# Substitutions in a minibinder against a NIPSNAP family protein

The target is a NIPSNAP family protein from Bacillaceae.

Target sequence: MIYELREYVASEDKVEALHKRFKDSTLPIFEKHHIVVKGFWTDHQNPGKLVYLCQFNSIEEQKAAWRSFGSDPEWIKIKQVSEANGSLVTSMTSTLLDPVDYTPQP

Starting binder sequence: SLDGLSGPEKIDALLKEMWDLKDAFRLDPEMASKVLRVIIKMKQMIEDGREAGMSEDEIAKRVEDEVDYFYEHIN

The two are predicted to dock like this:
Amino acid sequence: MIYELREYVASEDKVEALHKRFKDSTLPIFEKHHIVVKGFWTDHQNPGKLVYLCQFNSIEEQKAAWRSFGSDPEWIKIKQVSEANGSLVTSMTSTLLDPVDYTPQP
Amino acid sequence: SLDGLSGPEKIDALLKEMWDLKDAFRLDPEMASKVLRVIIKMKQMIEDGREAGMSEDEIAKRVEDEVDYFYEHIN
């Protein structure tokens, strides 16, 4: 079991567009590719920063999931259309996290 | 799945995947350029690995790691 914390900094003019794409398109397509999201947040002091936590069975499955998602023609079309006037995201980070044994629920 | 391919077959499949991805982004020149830069890096890694005497299997693994990293960080 491995977790991945992903942090996206939206382009200043694109915060609402990024959230709308996640709600309407990205999340349904994540389901198709077995990308399990445990939560979504914005940074309290920087609301243009979207943070979410993914769960995978292994690092190998995490790599495979992003590859299948990123090569999905459905996603590629949505990304091209939504970013026709510039990227929605200025920067992104990914942090792989191992669980510890004192987490209240598995 | 690339499982069961020889090193050279896996390298060829990875390059084809990235060329197909570049073509899929034909309406987004910025993204197509990012994919092209990955393809160029993959070709350099293959050439350097062969000159250094690496096995085709080891080269294929390194190239696949580069492709996986790209997908992790493009979305």

However believable they seem, the structures and binding effects described here are computed, not measured.

## Trial 1: p.Asp28Asn/p.Glu72Ala

Binder Asp28 rests on target Gln80, near the similarly charged Glu83, while binder Glu72 touches target Trp66 and hydrogen-bonds to Gln62. What does removing both charges do?

Result: Predicted binding hardly changes, so the starting design remains the reference. Asn28 keeps the Gln80 contact, and Ala72 loses Gln62. Relief from repulsion may offset that loss.

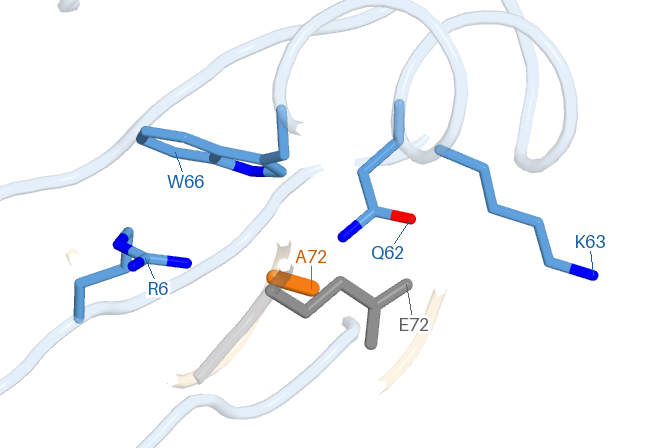
Binder p.Glu72Ala, with the old side chain gray, the new one orange, and target Arg6, Gln62 and Trp66 blue. The close-ups each come from a single predicted structure, whose polar contacts are dashed; the text counts only contacts that most of the models share.

## Trial 2: p.Leu14Trp/p.Ala24Trp

In the binder's first helix, Leu14 grazes target Arg67, and Ala24 meets target Ile76 and Gln80. How do two tryptophans fare?

Result: The pair is predicted to impair binding and is dropped. Trp14 lies against Arg67 and Trp24 against target Pro73 and Ile76, but binder Phe25 loses target Lys79 and Gln80. The added bulk may displace it.

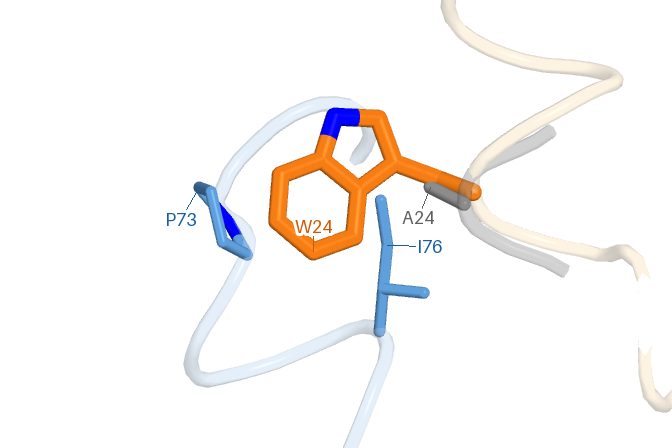
Binder p.Ala24Trp beside target Pro73 and Ile76.

## Trial 3: p.Phe25Leu/p.Glu72Leu

Binder Phe25 spans target Ile76, Lys79 and Gln80, while binder Glu72 touches target Gln62 and Trp66. What if both become leucine?

Result: No clear change in binding is predicted, and the reference stays. Leu25 reaches only Ile76, and Leu72 loses Gln62. A new contact between binder Leu21 and target Ser71 may partly compensate.

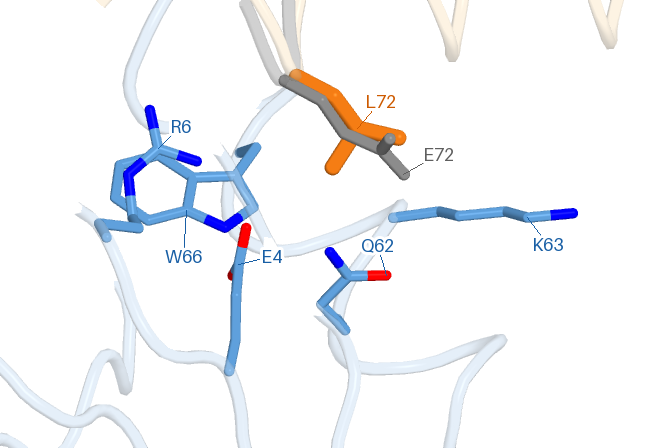
Binder p.Glu72Leu with target Arg6, Gln62 and Trp66.

## Trial 4: p.Phe25Tyr/p.Glu72Ala

What if binder Phe25, lying across target Ile76, Lys79 and Gln80, gains a hydroxyl, while binder Glu72, beside target Gln62 and Trp66, shrinks to alanine?

Result: This design is predicted to improve binding and becomes the reference. Tyr25 keeps the ring's contacts, Ala72 keeps Trp66, and binder Asp28 gains a backbone hydrogen bond to Gln80. Since Ala72 brings no gain in trial 1, tyrosine may be responsible, but neither substitution is tested alone.

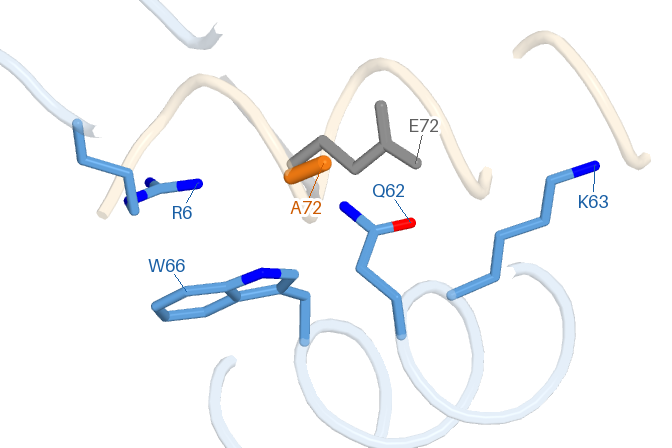
Binder p.Glu72Ala with target Arg6, Gln62 and Trp66.

## Trial 5: p.Tyr25Leu/p.Asn75Ala

Binder Tyr25 covers target Ile76, Lys79 and Gln80. The binder's terminal Asn75 touches target Phe69 and hydrogen-bonds to target Trp75. What do smaller side chains do?

Result: They are predicted to diminish binding sharply and are discarded. Leu25 retains only Ile76, and its neighbor Ala24 loses its contacts. Ala75 gains target Trp66 but gives up the Trp75 bond. Loosening both sites together may explain the drop.

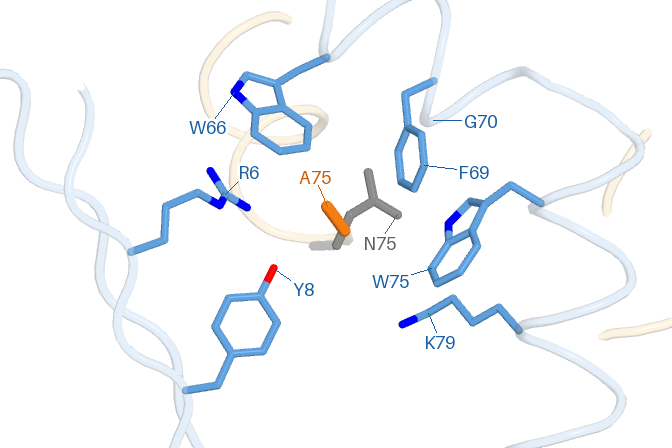
Binder p.Asn75Ala among target Tyr8, Trp66, Phe69 and Trp75.

## Trial 6: p.Glu64Gly/p.Asn75Lys

Binder Glu64 forms a salt bridge with target Arg67, and binder Asn75 meets target Tyr8, Phe69 and Trp75. What happens with glycine and lysine?

Result: Binding is predicted to hold steady, and neither is kept. The bridge disappears, while Lys75 moves to target Val89 through Met92, hydrogen-bonding to Val89's backbone. This alternative footing may balance the losses.

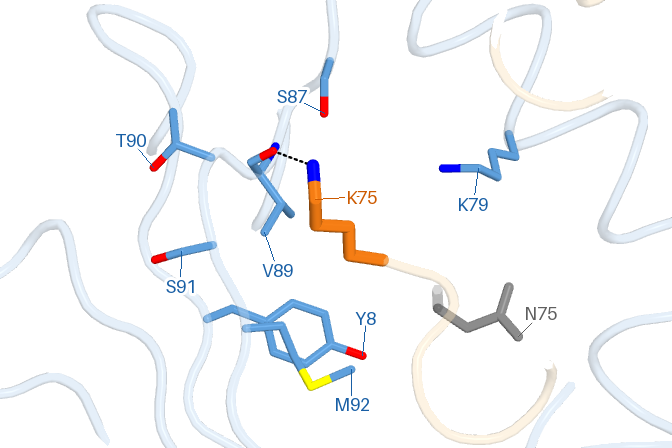
Binder p.Asn75Lys near target Val89, Thr90, Ser91 and Met92.

## Trial 7: p.Asp28Asn/p.Asn75Met

Binder Asp28 sits near the acidic target Glu83, and binder Asn75 bonds to target Tyr8 and Trp75. How do asparagine and methionine compare?

Result: Predicted binding is similar, so the reference stands. Asn28 removes the repulsion, but Met75 only brushes target Lys79 and Val89. The effects may cancel, or both may be small.

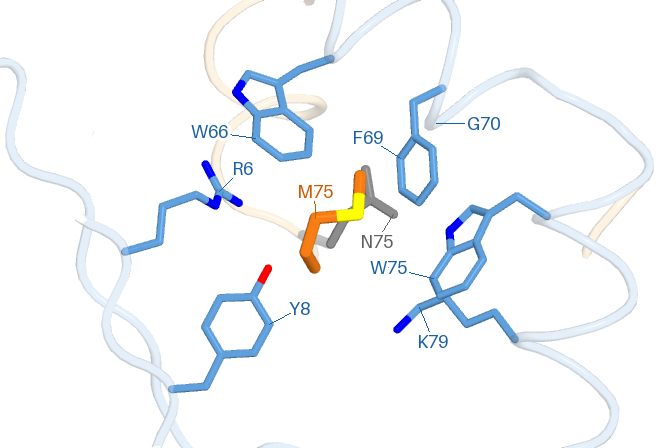
Binder p.Asn75Met with target Tyr8, Phe69, Trp75 and Lys79.

## Trial 8: p.Leu27Tyr/p.Val67Thr

Binder Leu27 makes a backbone hydrogen bond to target Gln80, and binder Val67 skims target Arg67. What do hydroxyl-bearing replacements do?

Result: The pair leaves predicted binding about level and is set aside. Thr67 hydrogen-bonds to Arg67, but Tyr27 loses the Gln80 bond, plausibly an even trade.

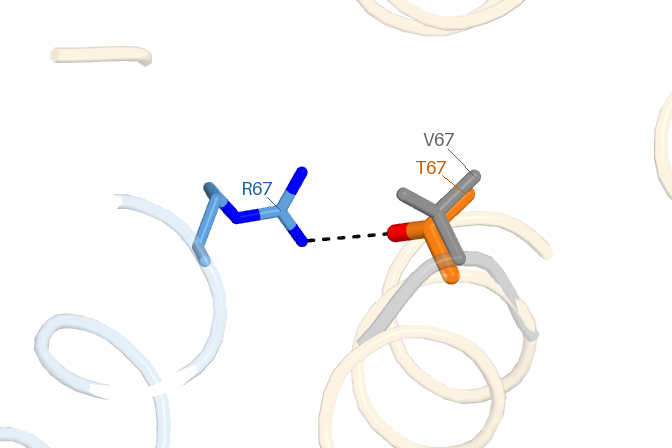
Binder p.Val67Thr beside target Arg67.

## Trial 9: p.Asp28His

Asp28, in a binder loop, touches target Gln80 and holds its negative charge near target Glu83. What does histidine do here?

Result: Histidine is predicted to boost binding and joins the reference. It lies against target Lys79, Gln80 and Glu83, and hydrogen-bonds to Glu83. Broader packing probably matters, since removing the charge with asparagine gives no gain in the earlier pairs.

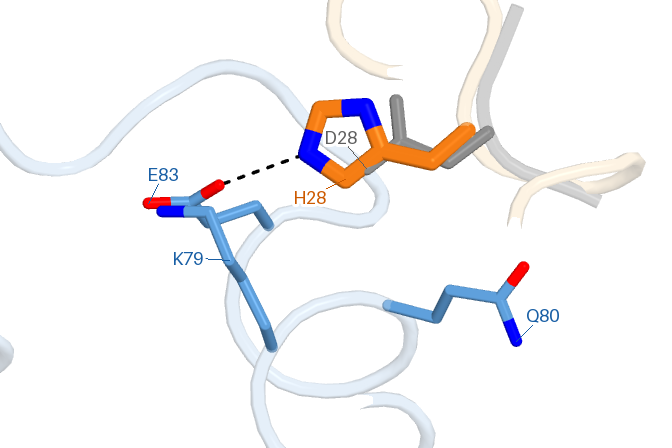
Binder p.Asp28His with target Lys79, Gln80 and Glu83.

## Trial 10: p.His28Leu/p.Ala72Leu

Binder His28 bonds to target Glu83, and binder Ala72 rests on target Trp66. What follows from leucine at both positions?

Result: Little difference in binding is predicted, and the reference is retained. Leu28 preserves histidine's packing without its hydrogen bond, and Leu72 adds target Gln62. This suggests that covering the surface matters more than the bond at position 28.

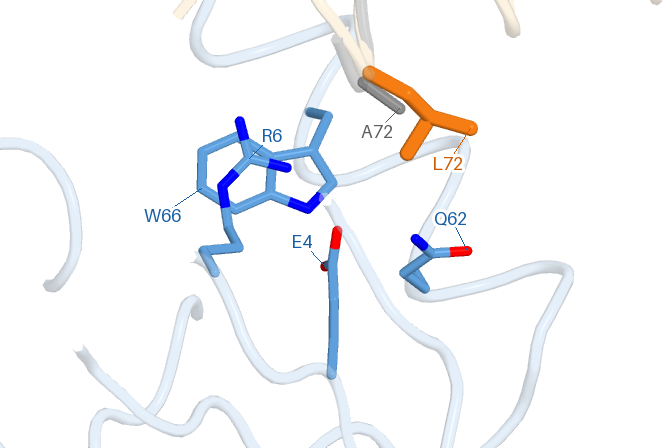
Binder p.Ala72Leu with target Glu4, Arg6, Gln62 and Trp66.

## Trial 11: p.Ala24Leu/p.Ala72Tyr

Binder Ala24 and Ala72 sit against target Ile76 and Trp66, respectively. What if both grow?

Result: The enlargement is predicted to impair binding and is rejected. Leu24 keeps Ile76, but Tyr72 and its neighbor Tyr71 both lose Trp66. Crowding is plausible, though neither substitution can be blamed alone.

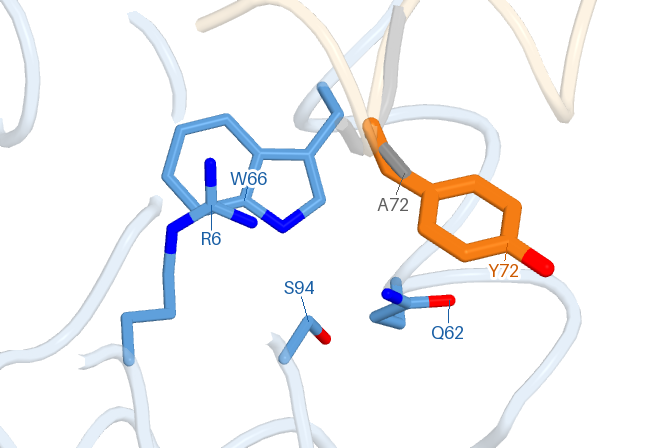
Binder p.Ala72Tyr with target Arg6, Gln62, Trp66 and Ser94.

## Trial 12: p.Ala72Leu

Binder Ala72 touches target Trp66 and makes a backbone hydrogen bond to target Arg6. How does leucine fare by itself?

Result: Predicted binding barely moves, so alanine stays. Leu72 keeps both contacts and adds target Gln62, while binder Tyr71 loses Trp66. One contact apparently replaces another.

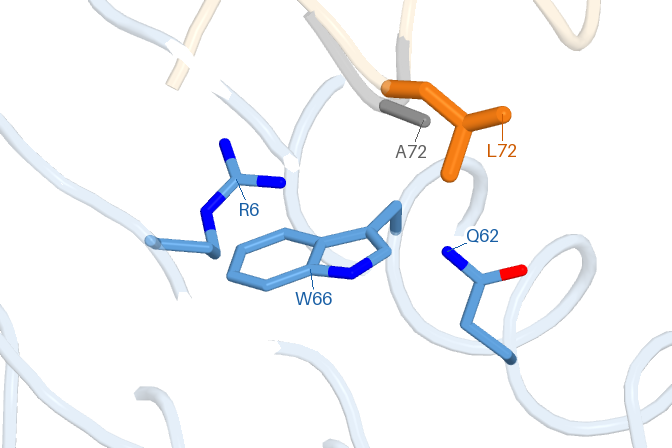
Binder p.Ala72Leu beside target Arg6, Gln62 and Trp66.

## Trial 13: p.His73Arg

His73, ending the binder's third helix, leans on target Met92. What does the longer arginine do?

Result: It is predicted to leave binding much the same and is not adopted. Arg73 only grazes target Met92, Thr93 and Ser94, and binder Tyr71 and Ala72 lose target Trp66. These losses do not explain the even outcome.

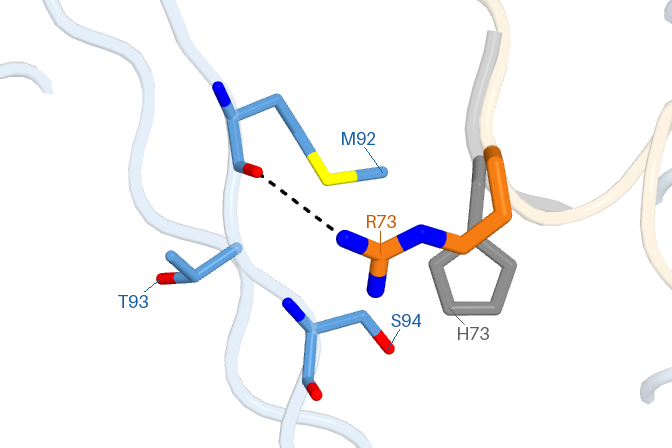
Binder p.His73Arg near target Met92, Thr93 and Ser94.

## Trial 14: p.Met31Gln/p.Tyr71Phe

Binder Met31 touches target Lys79, and binder Tyr71 covers target Trp66, Arg67, Gly70 and Ser71. What if the first becomes more polar and the second less?

Result: Predicted binding stays close to the reference, which is kept. Gln31 still reaches Lys79, and Phe71 loses only Ser71. Similar shapes probably preserve the fit.

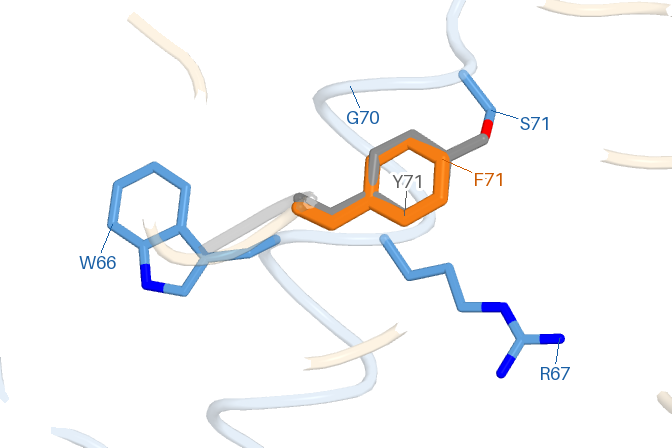
Binder p.Tyr71Phe with target Trp66, Arg67, Gly70 and Ser71.

## Trial 15: p.Arg26Ala

Arg26, in a binder loop, scarcely reaches target Gln80. What does trimming it do?

Result: The predicted effect on binding is negligible, and arginine remains. Ala26 makes a backbone hydrogen bond to Gln80, and the long side chain appears dispensable.

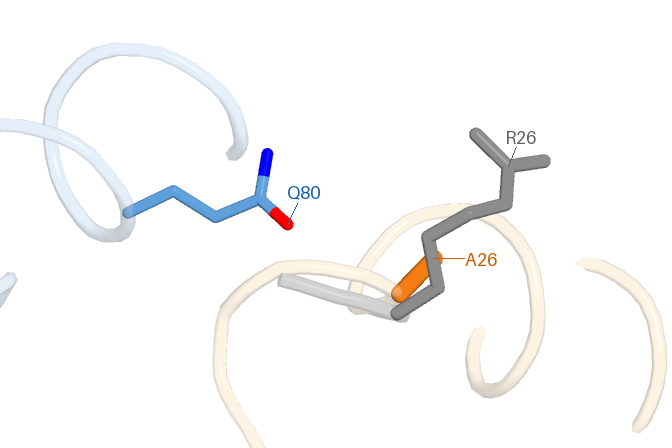
Binder p.Arg26Ala beside target Gln80.

## Trial 16: p.Leu2Ile/p.Glu64Ile

Target Arg67 brushes binder Leu2 and forms a salt bridge with binder Glu64. What if both partners become isoleucine?

Result: Binding is predicted to be comparable, and the reference carries on. Neither isoleucine makes lasting target contact. The bridge may be expendable because binder Glu17 and Asp68 also pair with Arg67.

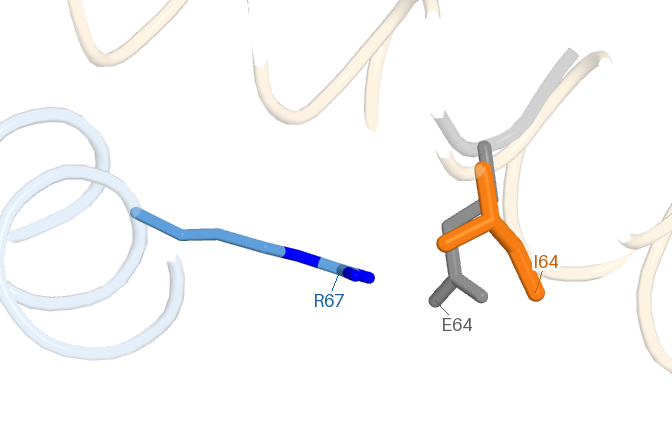
Binder p.Glu64Ile near target Arg67.

## Trial 17: p.Tyr71Phe

Binder Tyr71 lies over target Trp66, Arg67, Gly70 and Ser71. What happens when only its hydroxyl goes?

Result: Predicted binding is essentially unchanged, and tyrosine is kept. Phe71 again loses just Ser71, suggesting that the ring supplies the useful packing.

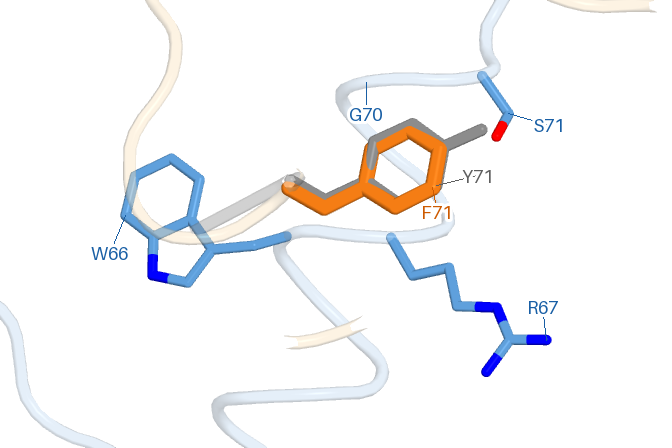
Binder p.Tyr71Phe beside target Trp66, Arg67, Gly70 and Ser71.

## Trial 18: p.Leu21Tyr

Leu21, in the binder's first helix, contacts target Ile76. How does tyrosine compare?

Result: No appreciable shift in binding is predicted, so leucine stays. Tyr21 keeps Ile76 and hydrogen-bonds to the backbone of target Gly70, but binder Tyr71 loses target Trp66, perhaps cancelling the gain.

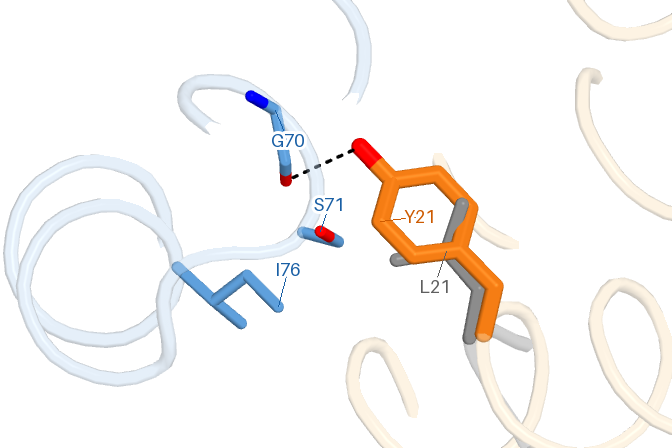
Binder p.Leu21Tyr with target Gly70, Ser71 and Ile76.

## The final design and what the target wants

The best design overall comes from trial 9. It carries p.Phe25Tyr/p.Asp28His/p.Glu72Ala and is predicted to improve binding over the start.

Final binder sequence: SLDGLSGPEKIDALLKEMWDLKDAYRLHPEMASKVLRVIIKMKQMIEDGREAGMSEDEIAKRVEDEVDYFYAHIN

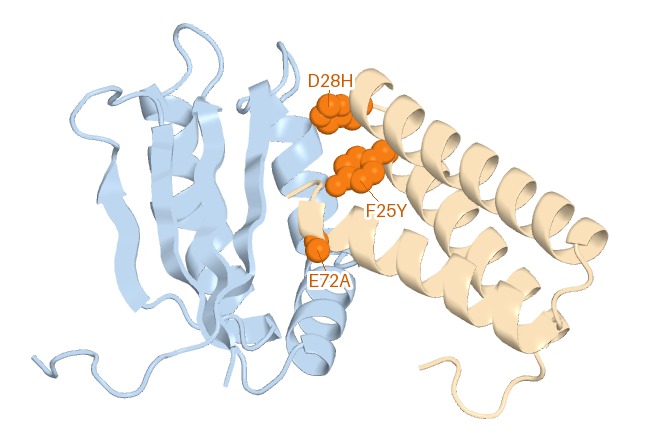
The final complex, with the target pale blue, the binder pale orange and side chains that differ from the start as orange spheres.

The predictions favor broad coverage of the target helix bearing Ile76, Lys79, Gln80 and Glu83. On the binder, that means tyrosine at 25 and histidine or leucine rather than aspartate at 28, supported by Leu21, a small Ala24, and methionine or glutamine at 31.

Around target Trp66 and Arg67, the favored binder offers an aromatic ring at 71, alanine or leucine at 72, and acidic partners for the arginine at 17 and 68, with Glu64 apparently optional. Binder Asn75 reaches target Tyr8, Phe69 and Trp75, though lysine and methionine are tolerated in the pairs tried.

The predictions argue against enlarging binder Ala24 together with position 14 or 72, and most strongly against combining leucine at 25 with alanine at 75.